# Designing an antibody Fv against peptide deformylase

The target is peptide deformylase: MIKTLIPCYDALLHTKVQKCSYNLDRSKISYRLHENMYHYNGIGLSANQIGINERVFVMISDLDTQETITCFNPKILKYSKDTVVMEEGCLSYPDVYLDVSRPESVVVKYEDEGKKVHKVKLEGLAARVFQHEYDHMEGIDFSQRANVAINTSKELTLN

The starting Fv, numbered sequentially along each chain, is: VH: EVQLVESGGGLVQPGRSLRLSCAASGFTYSSPEDHWARQVPGKGLEWVSGIDISIRLIEYADSVKGRFAMSRDNAKNSLYLEMNSLRTEDTALYYCAKTLRYDEDDDDLTISVWGQGTTVTVSS VL: DIQMTQSPSSLSASVGDRVTITCRASQSIEDQLSWYQQKPGKAPKLLINSASNLQSGVPPWFSGSGSGTDFTLTISSLQPEDFATYYCQQNFESDWTFGQGTKVEIK

Predicted starting complex, target first:
């Protein structure tokens, strides 16, 4: 079922999301995240962006293979010291693209659909997408991370 | 009971090398992170390097990168720090250390177990 | 590097006093802050991880609070065994850093 994206000013997008409900149907929410991510032509989508208050997101983990992962209860354990600037967009901010400086790599932990815990070092695009979607779980949007040179609040105030 | 015992410290001249060892006992293999830290007398603590064998990651502080090499021998349950091109500012008490035991609800990489340390003195 | 600044550098206190030590990070480290106790001639001992999580076997008169850049270690009723140097440490960034330490001395 395709959902309407929550407006960028909605409190659900600016509040830290708590750990997933104990009895959450993980296969069902993963399916819904996938179908909405593909519908909106995104490379990542967090549950709160479609009105679901659960600590989970989906992301494309490899652009060449189109492999995806669904990350339940994600946590970034460690950030690299070195940073890289990349252009980011966000499905909740249509037609807004900002240059954002973020750590080049991260060590992360997440659960899969079967509640199995994974620990992995992510680099490059995967590290970038994970950090972007993780920020949604923390109630942080990419404008708060954006480089001062091009990411004024005027660009985020749409008519 | 977990224990870490460092060895291999001593007095050396600048530019020389030392190899520190750390023997670990009482640990299970479920705690994959090991670290070296040091303490200069009259100064605070400084992280030196860390290894996470589960993801094949080794990291170094900028002050030692390129000069120090950390390794782990699982069969001997031992950690090593090869210190090359030693400088007077490397003079310190060196600790080996391990992070918290990792489980499903513990996502912290905090150092929880420390050895008593081995002294390295780099002096002309 | 993330600079960790502790305050005060030292303090004098009496048994039973409430002691507060602060640690400030030069950038947000979320809750990735640990507190260590070190007595002379001994290795550091972990007291608190994740800013506020008291380690097993640590006395209940220790507590931690804070997030982002400002963190506090509180000793609600100082005991004779608590005279030591205390360090904060961030594990947010891969080049981990410690505060310079706070020496708690008997008055």

All structures and effects described here come from computation, and none has been measured experimentally.

## 1. VL F92N, S94R and D95N

VL Phe92 and Ser94 form backbone hydrogen bonds with the target's Tyr79, Phe92 also rests against it, and VL Asp95 makes a salt bridge with target Lys81. What happens when all three change?

Predicted affinity decreases sharply, and no reliable binding pose emerges. Removing an acid and adding arginine beside a lysine-rich strand probably sets up repulsion, though the individual effects cannot be separated.

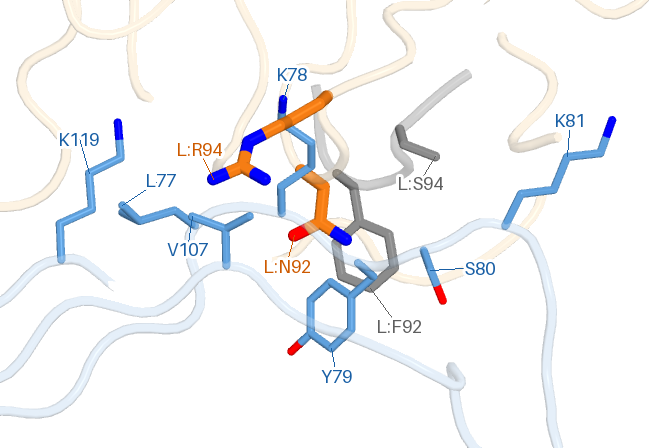
VL S94R and F92N near target Tyr79 and Lys81, overlaid on the earlier pose, with old side chains gray, new ones orange and target residues blue. Throughout, dashed lines are the polar contacts of just the one model drawn; a bond that most other predictions lack is treated as absent in the text.

## 2. VH D105Y and L109Q, VL W96Y

VH Asp105 grazes target Lys19 and Lys109, VH Leu109 lies against Leu77 and Lys78, and VL Trp96 hardly reaches Lys78. How do two tyrosines and a glutamine compare?

This candidate is predicted to bind better and becomes the working design. VH Tyr105 hydrogen-bonds to the target's Lys115 backbone and covers Val117, VH Gln109 retains the Leu77 contact, and VL Tyr96 settles against Lys78. Turning glancing contacts into close ones may explain the shared gain.

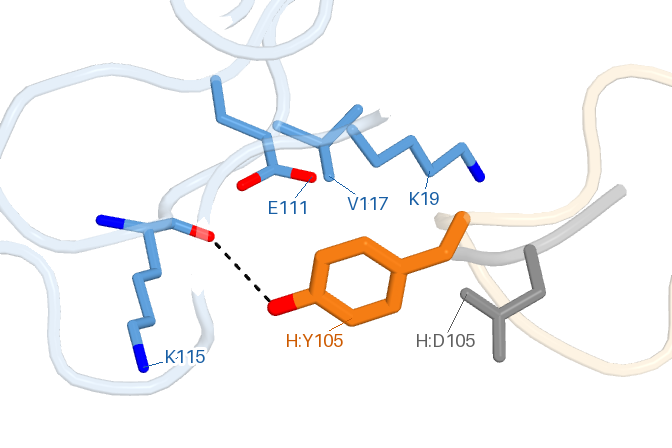
VH D105Y with target Lys19, Lys115 and Val117.

## 3. VH S54W and D106I

VH Ser54 only brushes target Lys119, while the backbone of VH Asp106 hydrogen-bonds to Lys109. Do hydrophobic replacements suit these positions?

The pair is expected to hurt. VH Trp54 finds no stable partner, and VH Ile106 scarcely meets Lys109. The backbone hydrogen bonds from VH Glu104 and Tyr105 also disappear, suggesting that CDR-H3 shifts.

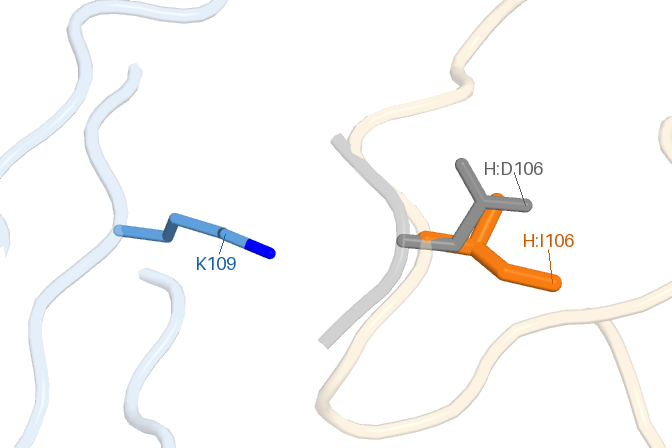
VH D106I beside target Lys109.

## 4. VH E33Y, S54T and Y105R

VH Glu33 forms a salt bridge with target Lys119, which VH Ser54 skims. VH Tyr105 holds the target's Lys115 backbone and Val117. What follows from replacing all three?

The candidate is predicted to bind much worse. VH Tyr33 hydrogen-bonds to Lys78 instead of pairing with Lys119, and VH Thr54 remains peripheral. VH Arg105 trades the tyrosine's contacts for a backbone bond to Lys109. The added positive charge and lost packing probably both matter.

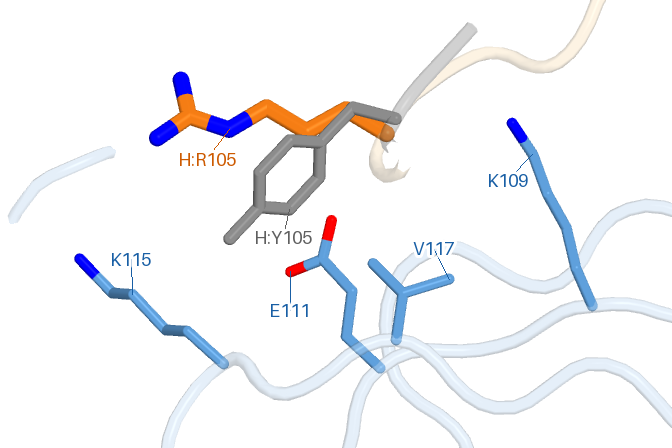
VH Y105R with target Lys109, Lys115 and Val117.

## 5. VH L57Q and Q109F, VL E93F

VH Leu57 leans on target Lys121, VH Gln109 on Leu77, and VL Glu93 on Lys81. How does redistributing polar and nonpolar groups affect the fit?

These replacements are expected to reduce affinity greatly. VH Phe109 contacts Leu77 and Lys78, and VL Phe93 turns to Tyr79, but VH Gln57 makes only faint contacts. VH Glu33 and Ile55 both lose hold of target Lys119, which may outweigh the new aromatic packing.

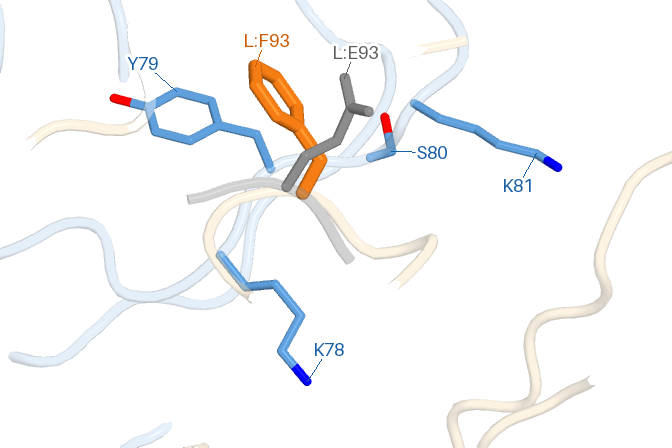
VL E93F near target Tyr79 and Lys81.

## 6. VL F92P

VL Phe92 meets target Tyr79 through both packing and a backbone hydrogen bond. Can proline do the same job?

Predicted affinity decreases. Both interactions survive, so the contacts leave the loss largely unexplained. Proline's smaller surface or constrained backbone may suit CDR-L3 less well.

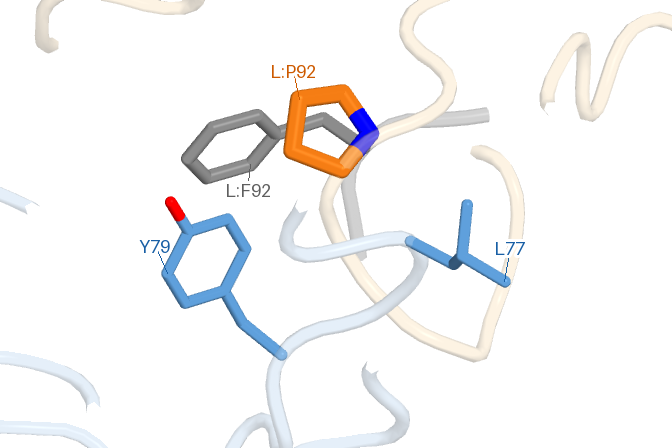
VL F92P beside target Leu77 and Tyr79.

## 7. VH E104F, VL D95E

VH Glu104 sits against target Val117 and bonds to Lys109 through its backbone. VL Asp95 pairs with Lys81. What do a ring and a longer acid change?

Predicted affinity stays about the same, and neither replacement is kept. VH Phe104 reproduces both contacts, and VL Glu95 preserves the salt bridge, so each appears to fill its predecessor's role.

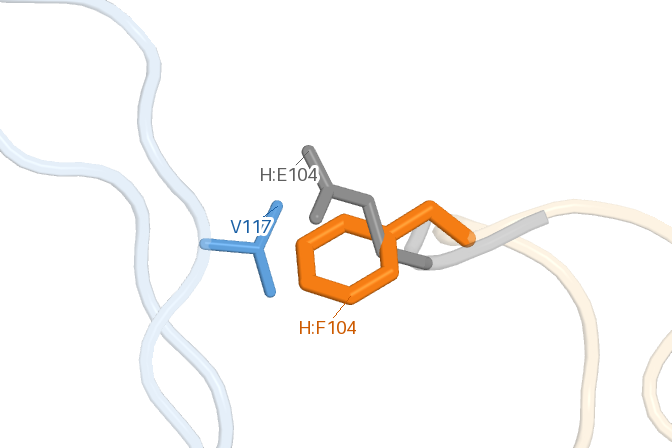
VH E104F beside target Val117.

## 8. VH D52N and D107R, VL Y96D

VH Asp52 and Asp107 form salt bridges with target Lys119 and Lys109, respectively. Asp107 also touches Lys75 and Leu77, while VL Tyr96 lies along Lys78. Can the charges be rearranged?

The change is expected to hurt severely, and the model cannot place the binder with confidence. A new acid near Lys78 presumably cannot make up for two lost salt bridges and a lost ring.

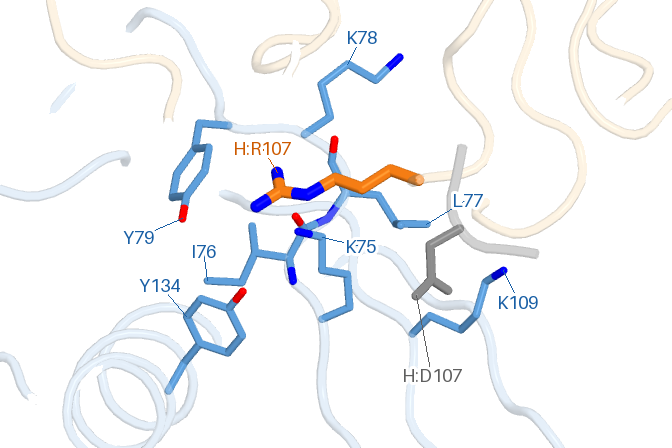
VH D107R near target Lys75, Leu77 and Lys109, overlaid on the earlier pose.

## 9. VH E104G

Glycine removes the side chain of VH Glu104, the residue touching target Val117 and Lys109. Is it missed?

The candidate is predicted to bind about as well, and the working design stands. VH Gly104 loses the backbone bond and barely reaches Val117, but VH Asp108 gains a salt bridge with target Lys119, which may compensate.

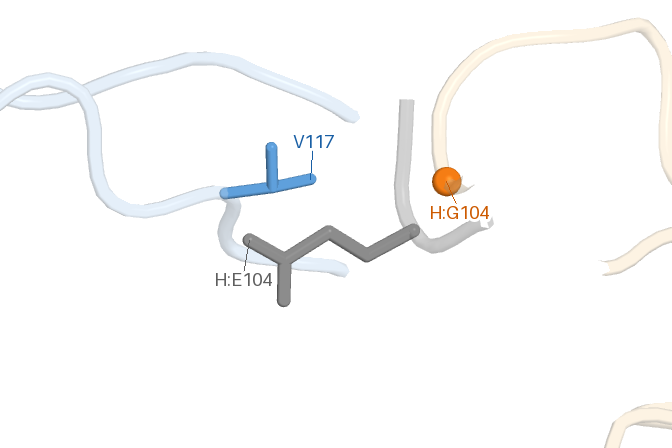
VH E104G beside target Val117.

## 10. VH D52Y, VL S94T

VH Asp52 pairs with target Lys119, and VL Ser94 touches Lys78 while bonding to the Tyr79 backbone. Is there room for larger residues?

Predicted affinity decreases steeply, with no dependable pose. Tyrosine is the likelier cause, since it removes a salt bridge and adds considerable bulk, whereas threonine adds only a methyl group.

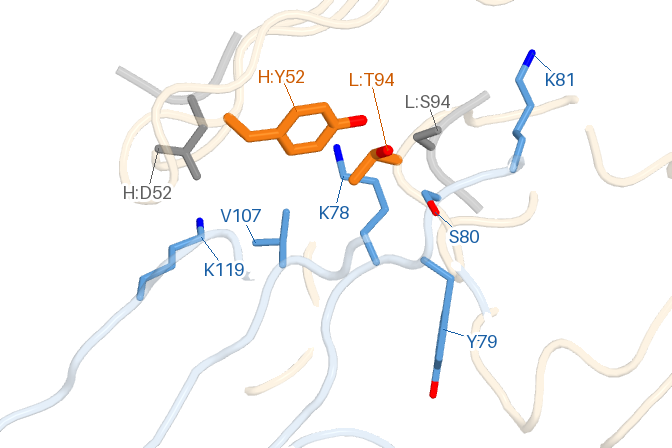
VL S94T and VH D52Y with target Lys78, Tyr79 and Lys119, overlaid on the earlier pose.

## 11. VH Y105D, VL Q32K

VH Tyr105 engages target Lys115 and Val117, while VL Gln32 lightly touches Lys75, Ile76 and Leu77. What if both become charged?

The pair is expected to reduce affinity. VH Asp105 gains a salt bridge with Lys19 and a backbone bond to Lys75, but neither it nor VH Glu104 covers Val117. VL Lys32 has no lasting contact. Lost hydrophobic packing is a plausible cost.

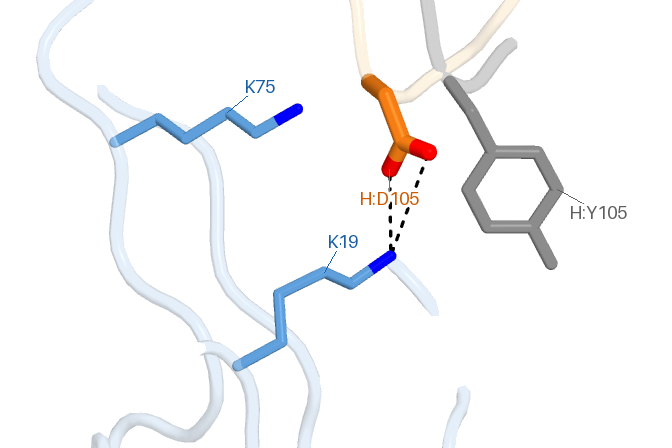
VH Y105D with target Lys19 and Lys75, the old binder overlaid on the new pose.

## 12. VL E30R and D95E

VL Glu30 just reaches target Tyr79, and VL Asp95 pairs with Lys81. How does a charge reversal fare alongside a longer acid?

Predicted affinity increases, and both replacements enter the working design. VL Arg30 hydrogen-bonds to the target's Tyr79 and Ile76 backbone, VL Glu95 keeps the salt bridge, and VH Asp107 gains one with Lys75. Arginine's reach probably helps, although it is never tested alone.

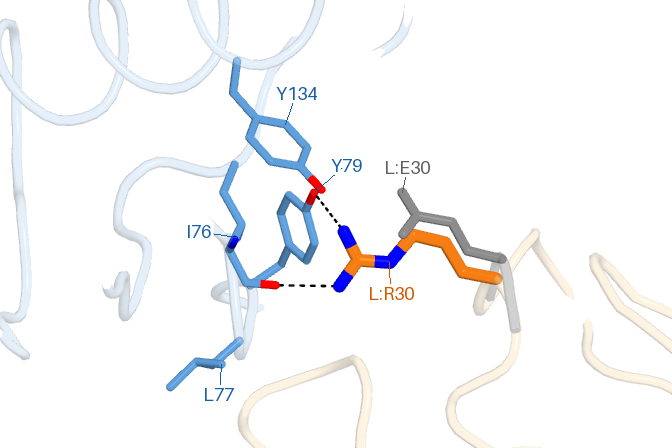
VL E30R with target Ile76 and Tyr79.

## 13. VL S94T

VL Ser94 pairs its backbone with that of target Tyr79. What does threonine do here on its own?

It is expected to enhance affinity and joins the working design. VL Thr94 keeps the hydrogen bond and packs against Lys78, whose salt bridge passes from VH Glu59 to Glu33. Threonine's extra methyl and preference for extended backbones may tighten the fit. This also points to VH D52Y as the problem in candidate 10.

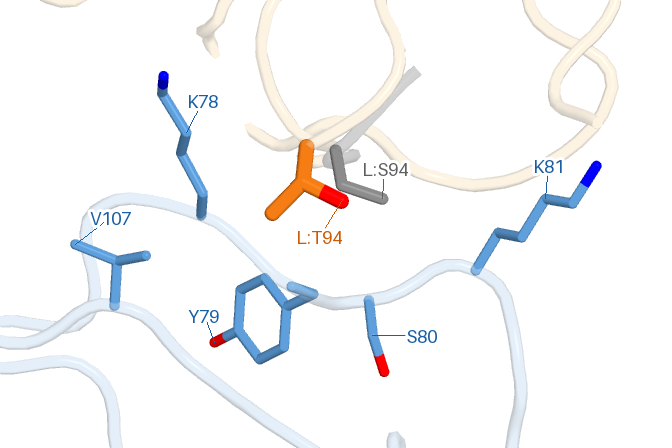
VL S94T beside target Lys78 and Tyr79.

## 14. VH D107R

VH Asp107 now forms salt bridges with target Lys75 and Lys109 and touches Leu77. Can arginine alone take its place?

The candidate is predicted to bind worse. VH Arg107 keeps no steady contact, probably because the lysines repel it. VH Asp106 takes over the pairing with Lys75, perhaps limiting the damage.

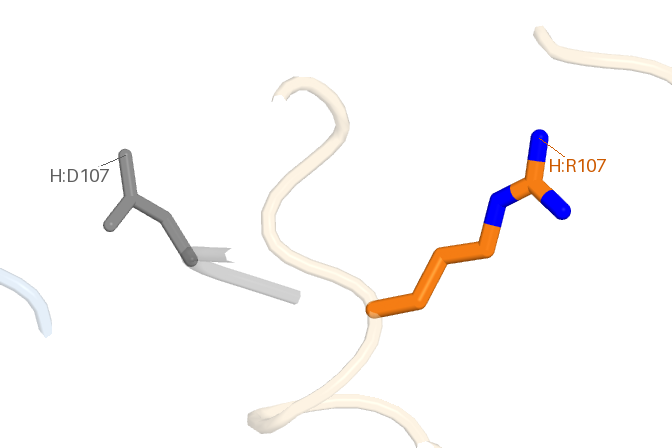
VH D107R, the old binder overlaid on the new pose, with no target residue near enough to draw.

## 15. VH L57M and E104L, VL Y96F

VH Leu57 rests on target Lys121, VH Glu104 contacts Lys109 and Val117, and VL Tyr96 both touches and hydrogen-bonds to Lys78. Does a more hydrophobic surface serve?

The combination is expected to hurt. VH Met57 extends its contact to Val107, but VH Leu104 disengages, and VL Phe96 packs without the hydrogen bond. Since VH position 104 tolerates other changes, the missing tyrosine hydroxyl is a reasonable suspect.

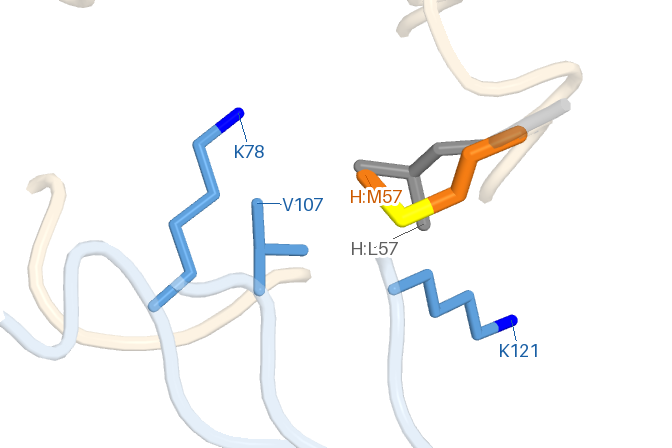
VH L57M with target Val107 and Lys121.

## What the predictions favor

The best design is candidate 13, predicted to bind far better than the start. It carries VH D105Y and L109Q with VL E30R, S94T, D95E and W96Y: VH: EVQLVESGGGLVQPGRSLRLSCAASGFTYSSPEDHWARQVPGKGLEWVSGIDISIRLIEYADSVKGRFAMSRDNAKNSLYLEMNSLRTEDTALYYCAKTLRYDEYDDDQTISVWGQGTTVTVSS VL: DIQMTQSPSSLSASVGDRVTITCRASQSIRDQLSWYQQKPGKAPKLLINSASNLQSGVPPWFSGSGSGTDFTLTISSLQPEDFATYYCQQNFETEYTFGQGTKVEIK

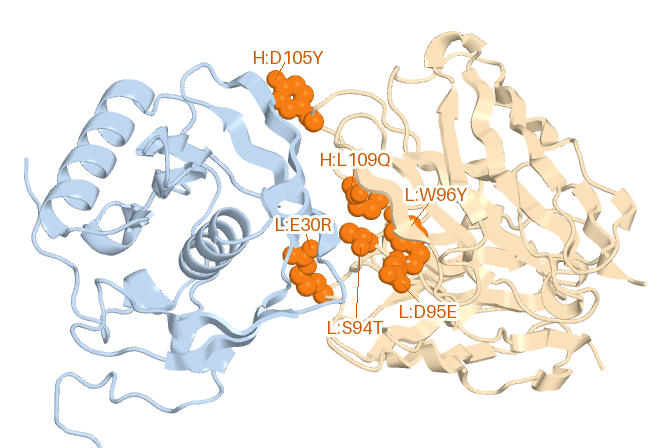
The final complex, with the target pale blue, the binder pale orange and the changed side chains as orange spheres.

The predictions favor acids facing the target's lysines: VH Glu33 and Asp52 at Lys119, VH Asp107 between Lys75 and Lys109, and VL Glu95 at Lys81. Along the target strand containing Tyr79, they favor backbone pairing through VL Phe92 and Thr94, with VL Tyr96 against Lys78. VH Tyr105 supplies a ring over target Val117, while VH position 104 is more forgiving.

Avoid trading the salt-bridging acids for neutral or basic residues, putting proline at VL position 92, or adding hydrophobic bulk without a partner. Positive charge seems best reserved for places such as VL position 30, where arginine finds hydrogen bonds with uncharged groups on the target.